Editing a Minibinder Against a Dendrothele bispora BZIP Domain-Containing Protein

The target is a BZIP domain-containing protein from Dendrothele bispora, possibly a single domain of it: MPRPKMYRTQEQRRLANCAKSKRYYQKNAEDINIRKREKRLQESKEAETQAVIDRKKRRKNRGQEKCLLILDLNTINTRFLKLAQASPVLFLDQLYVDYQAWLLRPDSQSPLDVARLPLDELLTDIEKCAEHVLNSYGCGKEYAETTRIRAALREFILCIDDLELAYLENNLTTYYTQQRLRFQNNAVLHRMST

The starting design is an 83-residue minibinder: MRRAGRAGWRRRFRAALRGYLPFLRELRRRLPASQRRAELYVAAALRRPELSLEEIIDEVAAEFDDPEDREELRRLMREIFGA

Co-folded model of the target and the binder:
């Protein structure tokens, strides 16, 4: 009974040691693979979190840019109304009076040139603003508002130029008394003042 | 020859004069106060589309008596309105 084990025991010991070593390396390989998997999952979660943060940041920046453009529009419109003293028609009527007085004694810069300069600057400003609105937000409500302000400014400048043209034609007083100056029957200016 | 009605002629003249406004403003800006009325004489001459630039200059200069003023006016008008 006791002696068949010796030879079998040595071979069984070698086989048992090989199996034990194989299980050890398999377990270590599994642990390494688990750690790699956990690391990739953590990196993916961090990448997703960063992508969400970045997307939220871009949305916030676009909202702030739109608010700034709307403020610029309102500022330009307010500057224009301030120059026109609440009524473009009354402003242009006073400008006619000032121009006639200046024509009698032209010893300084023309009142038409003085009035035109800040309006040309406003027109430049609104044209830049309109380009930004169009490029950023397309032909929407904000762009339509820029178009309305541009048209009003251009019409106002045309009304100032009309005074100068009427003078050069030797018709300034005649056109004024006959209500034929561009500002004296102007739907665009009337809509602005009311 | 000239067949435009009075209103049609006036519309074309006014459009042309509007195109000259930047040049007329520059002329007025650079002239001494005694000659600032030259813009009126230029506008009057522009009513005659057959006039050359030199003919316009001659007519405008003739409105001023001082020869030195005439010569400076000719120089400025050639500079501003010349090609």
């Amino acid at each position: 009974m006791p002696r068949p084990k010796m030879y079998r025991t040595q071979e069984q010991r070698r086989l048992a040691n090989c199996a034990k070593s194989k299980r050890y390396y398999q377990k270590n390989a599994e642990d390494i693979n688990i750690r790699k998997r956990e690391k990739r999952l953590q990196e993916s979660k961090e990448a997703e979190t960063q992508a969400v943060i970045d997307r939220k940041k871009r949305r916030k920046n676009r909202g702030q840019e739109k608010c700034l453009l709307i403020l610029d529009l309102n500022t330009i419109n307010t500057r224009f109304l301030k120059l026109a003293q609440a009524s473009p028609v009354l402003f242009l009527d006073q400008l006619y009076v000032d121009y006639q007085a200046w024509l009698l004694r032209p010893d300084s810069q023309s009142p038409l040139d003085v009035a035109r300069l800040p309006l040309d600057e406003l027109l430049t400003d609104i044209e830049k603003c309109a380009e930004h609105v169009l490029n950023s937000y397309g032909c929407g409500k904000e762009y339509a508002e820029t178009t309305r302000i541009r048209a009003a400014l251009r019409e106002f400048i045309l009304c100032i130029d009309d005074l100068e043209l009427a003078y050069l034609e030797n018709n300034l007083t005649t056109y004024y008394t006959q209500q034929r100056l561009r500002f004296q029957n102007n739907a665009v200016l009337h809509r602005m003042s009311t | 020859m000239r067949r435009a009605g009075r209103a049609g002629w006036r519309r074309r003249f006014r459009a042309a004069l509007r195109g000259y406004l930047p040049f007329l403003r520059e002329l007025r800006r650079r002239l001494p106060a005694s000659q600032r009325r030259a813009e009126l004489y230029v506008a009057a001459a522009l009513r005659r589309p057959e006039l050359s630039l030199e003919e316009i200059i001659d007519e405008v200069a003739a409105e001023f008596d001082d020869p030195e003023d005439r010569e400076e006016l000719r120089r400025l008008m050639r500079e501003i309105f010349g090609a």

The site centers on a helical stretch of the target where acidic Asp161, Asp162, Glu164 and Glu169 surround nonpolar Leu165 and Leu168. The binder's first helix lays leucines and arginines along it, while its second helix reaches Tyr167, Leu168 and the loop at Pro106. All structures here are computer models, and all effects on binding are predicted from them rather than measured.

Each step edits the parent sequence, the best design so far. Residues numbered up to 83 are the binder's, and higher numbers are the target's.

Step 1. R18W+R47A changes Arg18, which rests on target Leu165, and Arg47, which hydrogen-bonds to the Glu169 backbone. Predicted binding is much weaker, and no reliable pose emerges. Alanine cannot supply that hydrogen bond and tryptophan may crowd the helix, but their effects cannot be separated.

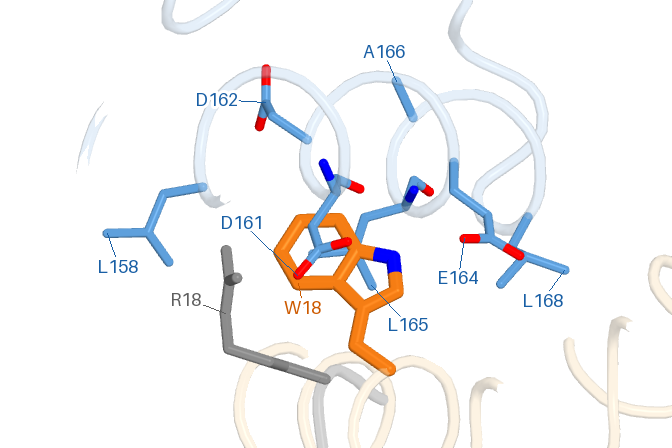
Overlay of R18W near target Leu158, Asp161 and Leu165, with the old side chain gray, the new one orange and target residues blue. Only one of the repeated predictions is pictured each time, with dashes for its possible hydrogen bonds; some don't hold up in repeat predictions, and the text doesn't count them.

Step 2. R37L+E39Q changes Arg37, which has no consistent target contact, and Glu39, which lies against Leu168. The variant outperforms the parent sequence in silico and replaces it. Leu37 also lacks steady contact, but Gln39 packs against Tyr167, Leu168 and Asn170, hydrogen-bonding to Asn170 and the Tyr167 backbone. As the pose shifts, binder Gln35 meets Trp102 and Arg36 loses its bond to Pro106. A neutral hydrogen-bond donor plausibly suits this acidic surface better than a carboxylate.

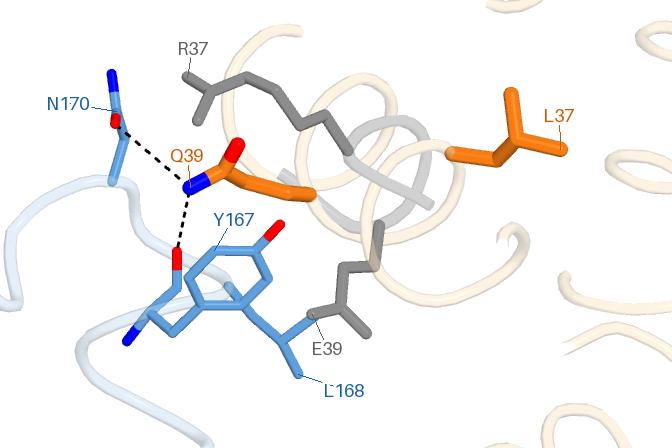
Overlay of E39Q and R37L with target Tyr167, Leu168 and Asn170.

Step 3. R25E+A38L alters Arg25, which forms salt bridges with Asp161 and Glu164 despite lying against target Arg116, and Ala38, which grazes Leu168. The pair is expected to hurt badly, and the model cannot place the binder with confidence. Glu25 would probably be repelled by the acids that held the arginine, though Leu38 may contribute.

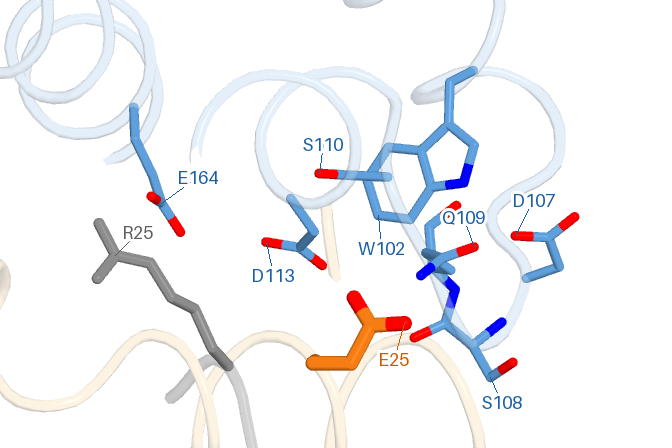
Overlay of R25E near target Ser108, Asp113 and Glu164.

Step 4. L24A+R25K shortens Leu24, in light contact with Leu168, and exchanges the salt-bridging Arg25 for lysine. This variant underperforms by a wide margin in silico, with no dependable pose. Lysine keeps the charge, so arginine's broad guanidinium group may matter, or Leu24 may support the binder's fold.

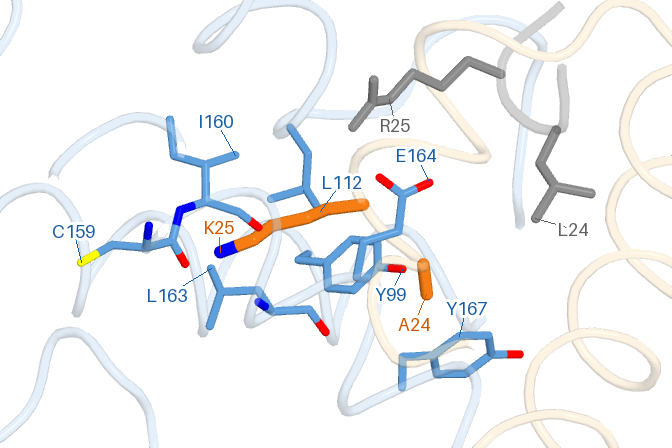
Overlay of R25K and L24A near target Ile160, Glu164 and Tyr167.

Step 5. Q35R+Q39Y replaces two glutamines. Gln35 hydrogen-bonds to Tyr99 and lies against Trp102 and Tyr167, while Gln39 bonds to Tyr167 and Asn170. Predicted binding is far weaker. No settled interface remains to inspect, but either larger side chain could disturb the fit around the target's aromatic rings.

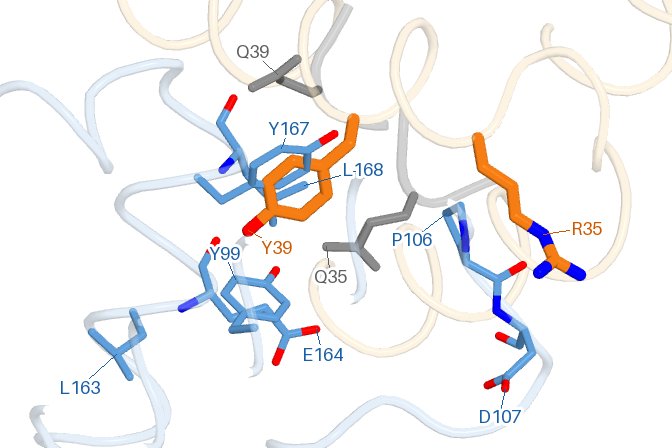
Overlay of Q39Y and Q35R near target Tyr99, Tyr167 and Leu168.

Step 6. R14Q+L24R edits Arg14, which pairs with Asp162 and Glu169 and rests on Leu165, along with Leu24 at the edge of Leu168. A large loss of binding is predicted, and the pose becomes uncertain. Glutamine cannot form salt bridges, and Arg24 brings charge to a nonpolar position; either could be responsible.

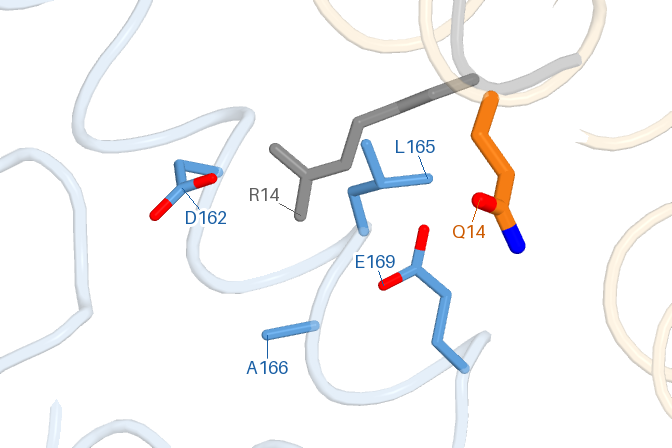
R14Q with target Asp162, Leu165 and Glu169.

Step 7. R18W+P32I changes Arg18, now against Leu158 and Leu165, and the loop residue Pro32, which touches Asp107. In silico, the variant falls well below the parent sequence and finds no clear placement. The shared edit with step 1 casts suspicion on Trp18, although losing proline could also loosen the binder's loop.

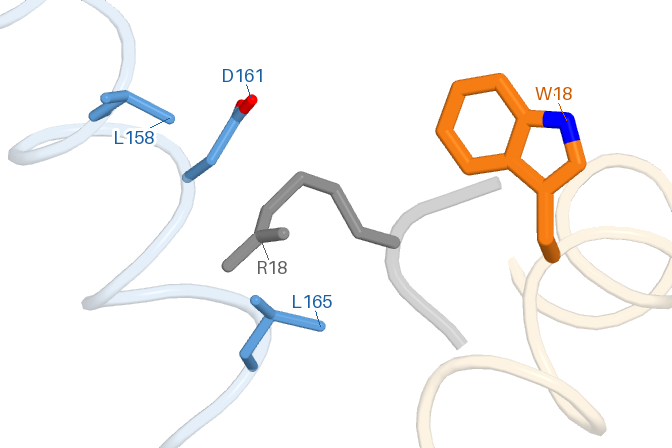
Overlay of R18W with target Leu158, Asp161 and Leu165.

Step 8. R14K+L24M makes conservative exchanges at Arg14, between Asp162 and Glu169, and at Leu24, beside Leu168. Predicted binding is weaker. Lys14 keeps the Glu169 salt bridge but loses Asp162 and Leu165, while Met24 only brushes Glu164 and Leu168. Binder Arg25 also loses its salt bridge to Glu164. Lysine seems less able than arginine to span the acids, though the methionine may share the cost.

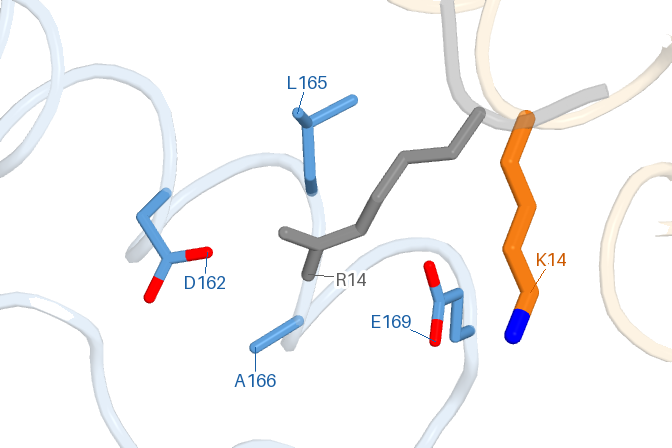
R14K with target Asp162, Leu165 and Glu169.

Step 9. R14K+R25H replaces the arginines that pair with Asp162 and Glu169 and with Asp161 and Glu164, respectively. Together the edits are expected to hurt severely, and no trustworthy pose results. Histidine is shorter and mostly neutral, so both ends of the acidic stretch probably lose their hold.

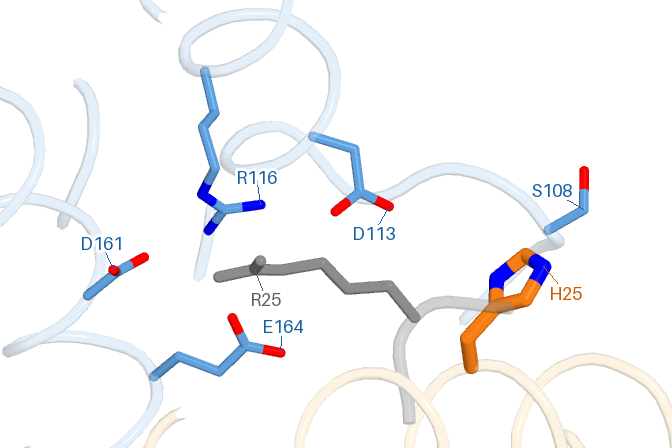
Overlay of R25H near target Arg116, Asp161 and Glu164.

Step 10. R25E+Q35P reverses the charge facing Asp161 and Glu164 and removes the glutamine touching Tyr99, Trp102 and Tyr167. The variant underperforms heavily in silico, without a well-defined pose. Repulsion is again plausible, and proline would also forfeit the Tyr99 hydrogen bond and constrain the loop.

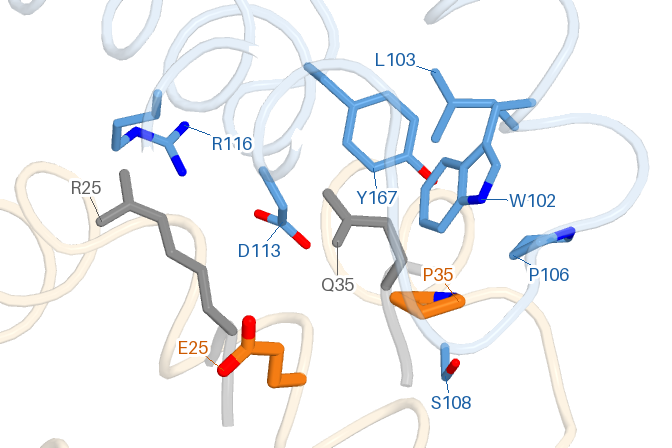
Overlay of Q35P and R25E near target Trp102, Arg116 and Tyr167.

Step 11. Q39V+L46Y changes Gln39, bonded to Tyr167 and Asn170, and Leu46, which lies against Glu169. Predicted binding drops sharply, leaving the binder's position unresolved. Valine may be too short to reach its neighbors and is a poor helix former, while Tyr46 adds bulk of unknown effect.

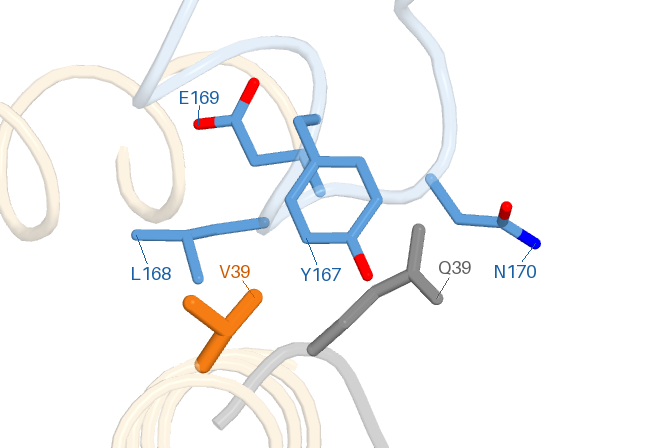
Overlay of Q39V with target Tyr167, Leu168 and Asn170.

Step 12. L37R+Q39F restores arginine where Leu37 has no steady contact and replaces Gln39, the partner of Tyr167, Leu168 and Asn170. Predicted binding is stronger, and this variant becomes the parent sequence. Arg37 just grazes Pro106, while Phe39 gives up the hydrogen bonds and packs against Trp102 and Tyr167. The pose shifts again: binder Leu24 settles on Leu168, Leu40 meets Pro106 and Arg36 bonds to the Asp107 backbone, while Leu17 leaves Leu165 and Gln35 leaves Trp102. Aromatic packing likely outweighs the lost polar contacts.

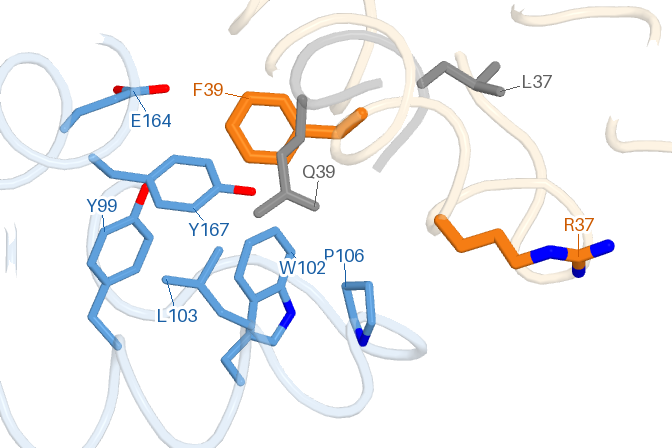
Overlay of Q39F and L37R with target Trp102, Pro106 and Tyr167.

Step 13. L17Y+L21H replaces Leu17, against Leu168 and Glu169, and Leu21, against Asp161, Glu164 and Leu165. The combination is expected to hurt greatly and yields no convincing pose. Larger or more polar rings may fit poorly where these leucines meet the target helix.

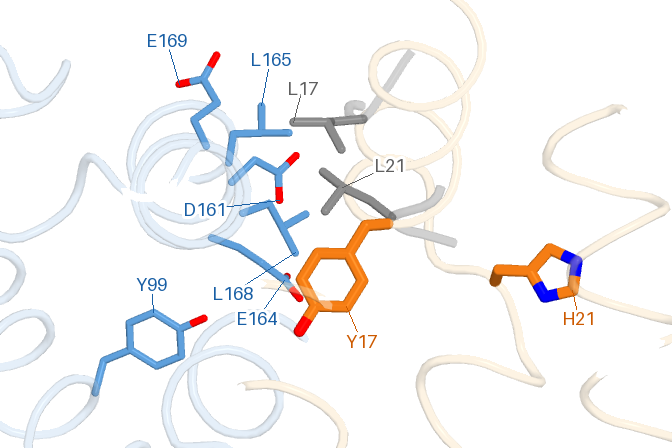
Overlay of L21H and L17Y near target Glu164, Leu165 and Leu168.

Step 14. R14L+R47E removes Arg14 from Asp162 and Glu169 and changes Arg47, which now bonds to the Tyr167 and Leu168 backbone and touches Asn170. Computed binding is far weaker, with no assured placement. Neither replacement can reproduce those polar bonds, and the added negative charge probably suits this site poorly.

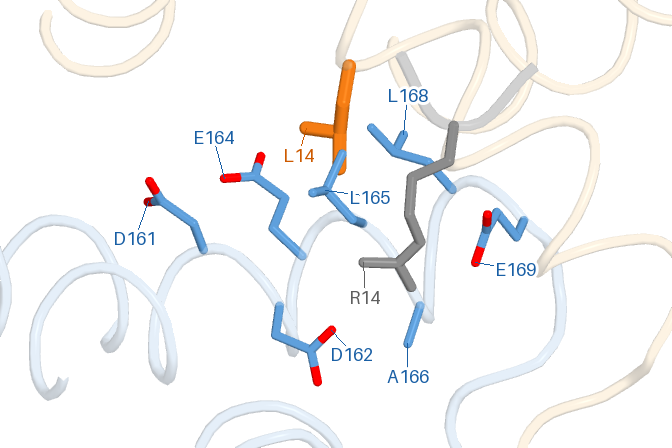
Overlay of R14L near target Asp162, Leu165 and Glu169.

Step 15. R47N+D69I shortens the backbone-binding Arg47 and replaces Asp69, which has no regular target contact. The variant greatly underperforms in silico, and its pose is indeterminate. Asparagine may be unable to reach the target backbone, though Ile69 could instead disturb the binder's fourth helix.

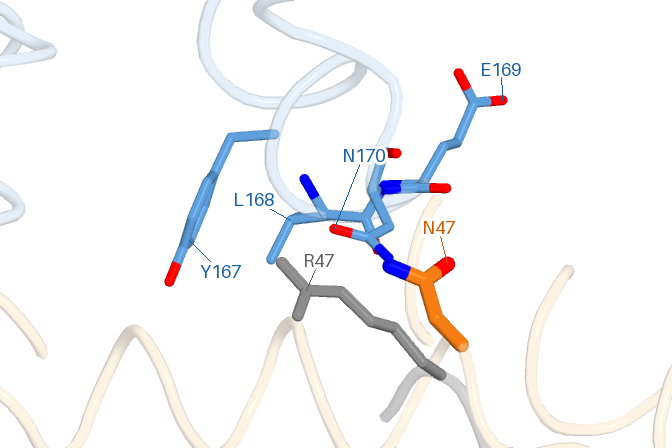
Overlay of R47N with target Tyr167, Leu168 and Asn170.

Step 16. L21P+F39Y changes Leu21, on Asp161, Glu164 and Leu165, and adds a hydroxyl to Phe39, against Trp102 and Tyr167. Predicted binding is much weaker, and no firm pose is found. Proline probably disrupts the first helix. Tyr39 also appears in step 5, but is never tested alone.

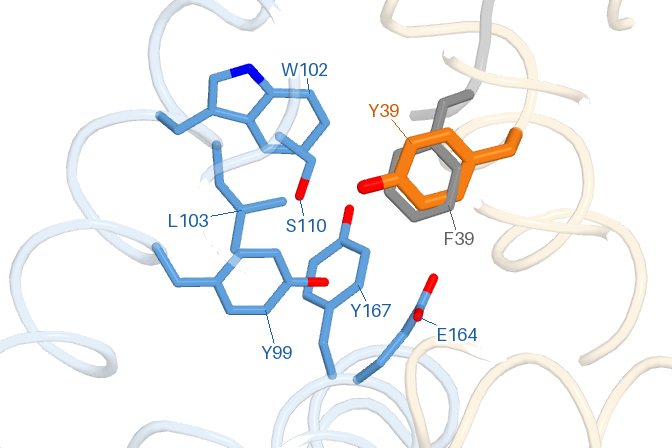
Overlay of F39Y near target Tyr99, Trp102 and Tyr167.

Step 17. R14K+L17Y revisits Arg14, paired with Asp162 and Glu169, and Leu17, against Leu168 and Glu169. The edits are expected to hurt substantially. Tyr17 keeps the leucine's contacts, but Lys14 has no lasting contact with the target. The lost salt bridges are the likelier cause, although tyrosine could help displace the lysine.

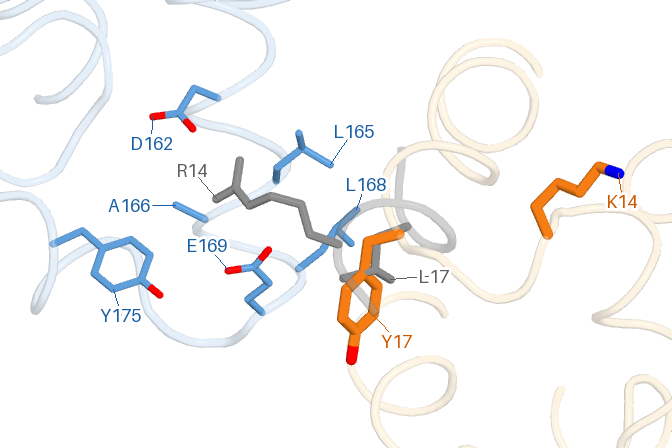
L17Y and R14K with target Asp162, Leu168 and Glu169.

The best design overall comes from step 12: MRRAGRAGWRRRFRAALRGYLPFLRELRRRLPASQRRAFLYVAAALRRPELSLEEIIDEVAAEFDDPEDREELRRLMREIFGA

Its interface is confidently modeled, and it outperforms the starting design in silico. Because position 37 returns to arginine, the only net edit is E39F, which therefore accounts for the predicted gain over the start.

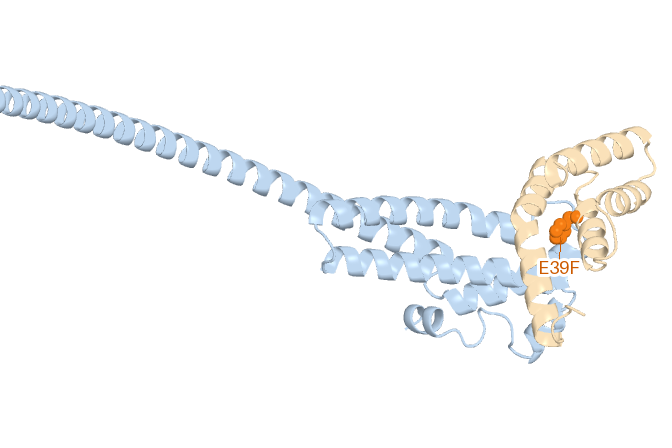
The final complex, with the target pale blue, the binder pale orange and the side chain that differs from the start as orange spheres.

Against this target, the predictions favor phenylalanine at binder position 39, packed against Trp102 and Tyr167. They also favor keeping long, positively charged side chains along the site: Arg14 for Asp162 and Glu169, Arg25 for Asp161, and Arg47 for the backbone of Tyr167 and Leu168. Arg28, never edited, pairs with Asp113 and Glu164. Leucines at 17, 21 and 24 supply the nonpolar packing around Leu165 and Leu168.

The predictions argue against acidic residues at 25, 39 and 47, lysine or neutral substitutes for the anchoring arginines, tryptophan at 18 and proline within the first helix. Because edits come in pairs, most of these cautions are inferences about individual positions, and they are best supported where different substitutions repeatedly weaken predicted binding, as at 14, 25 and 47.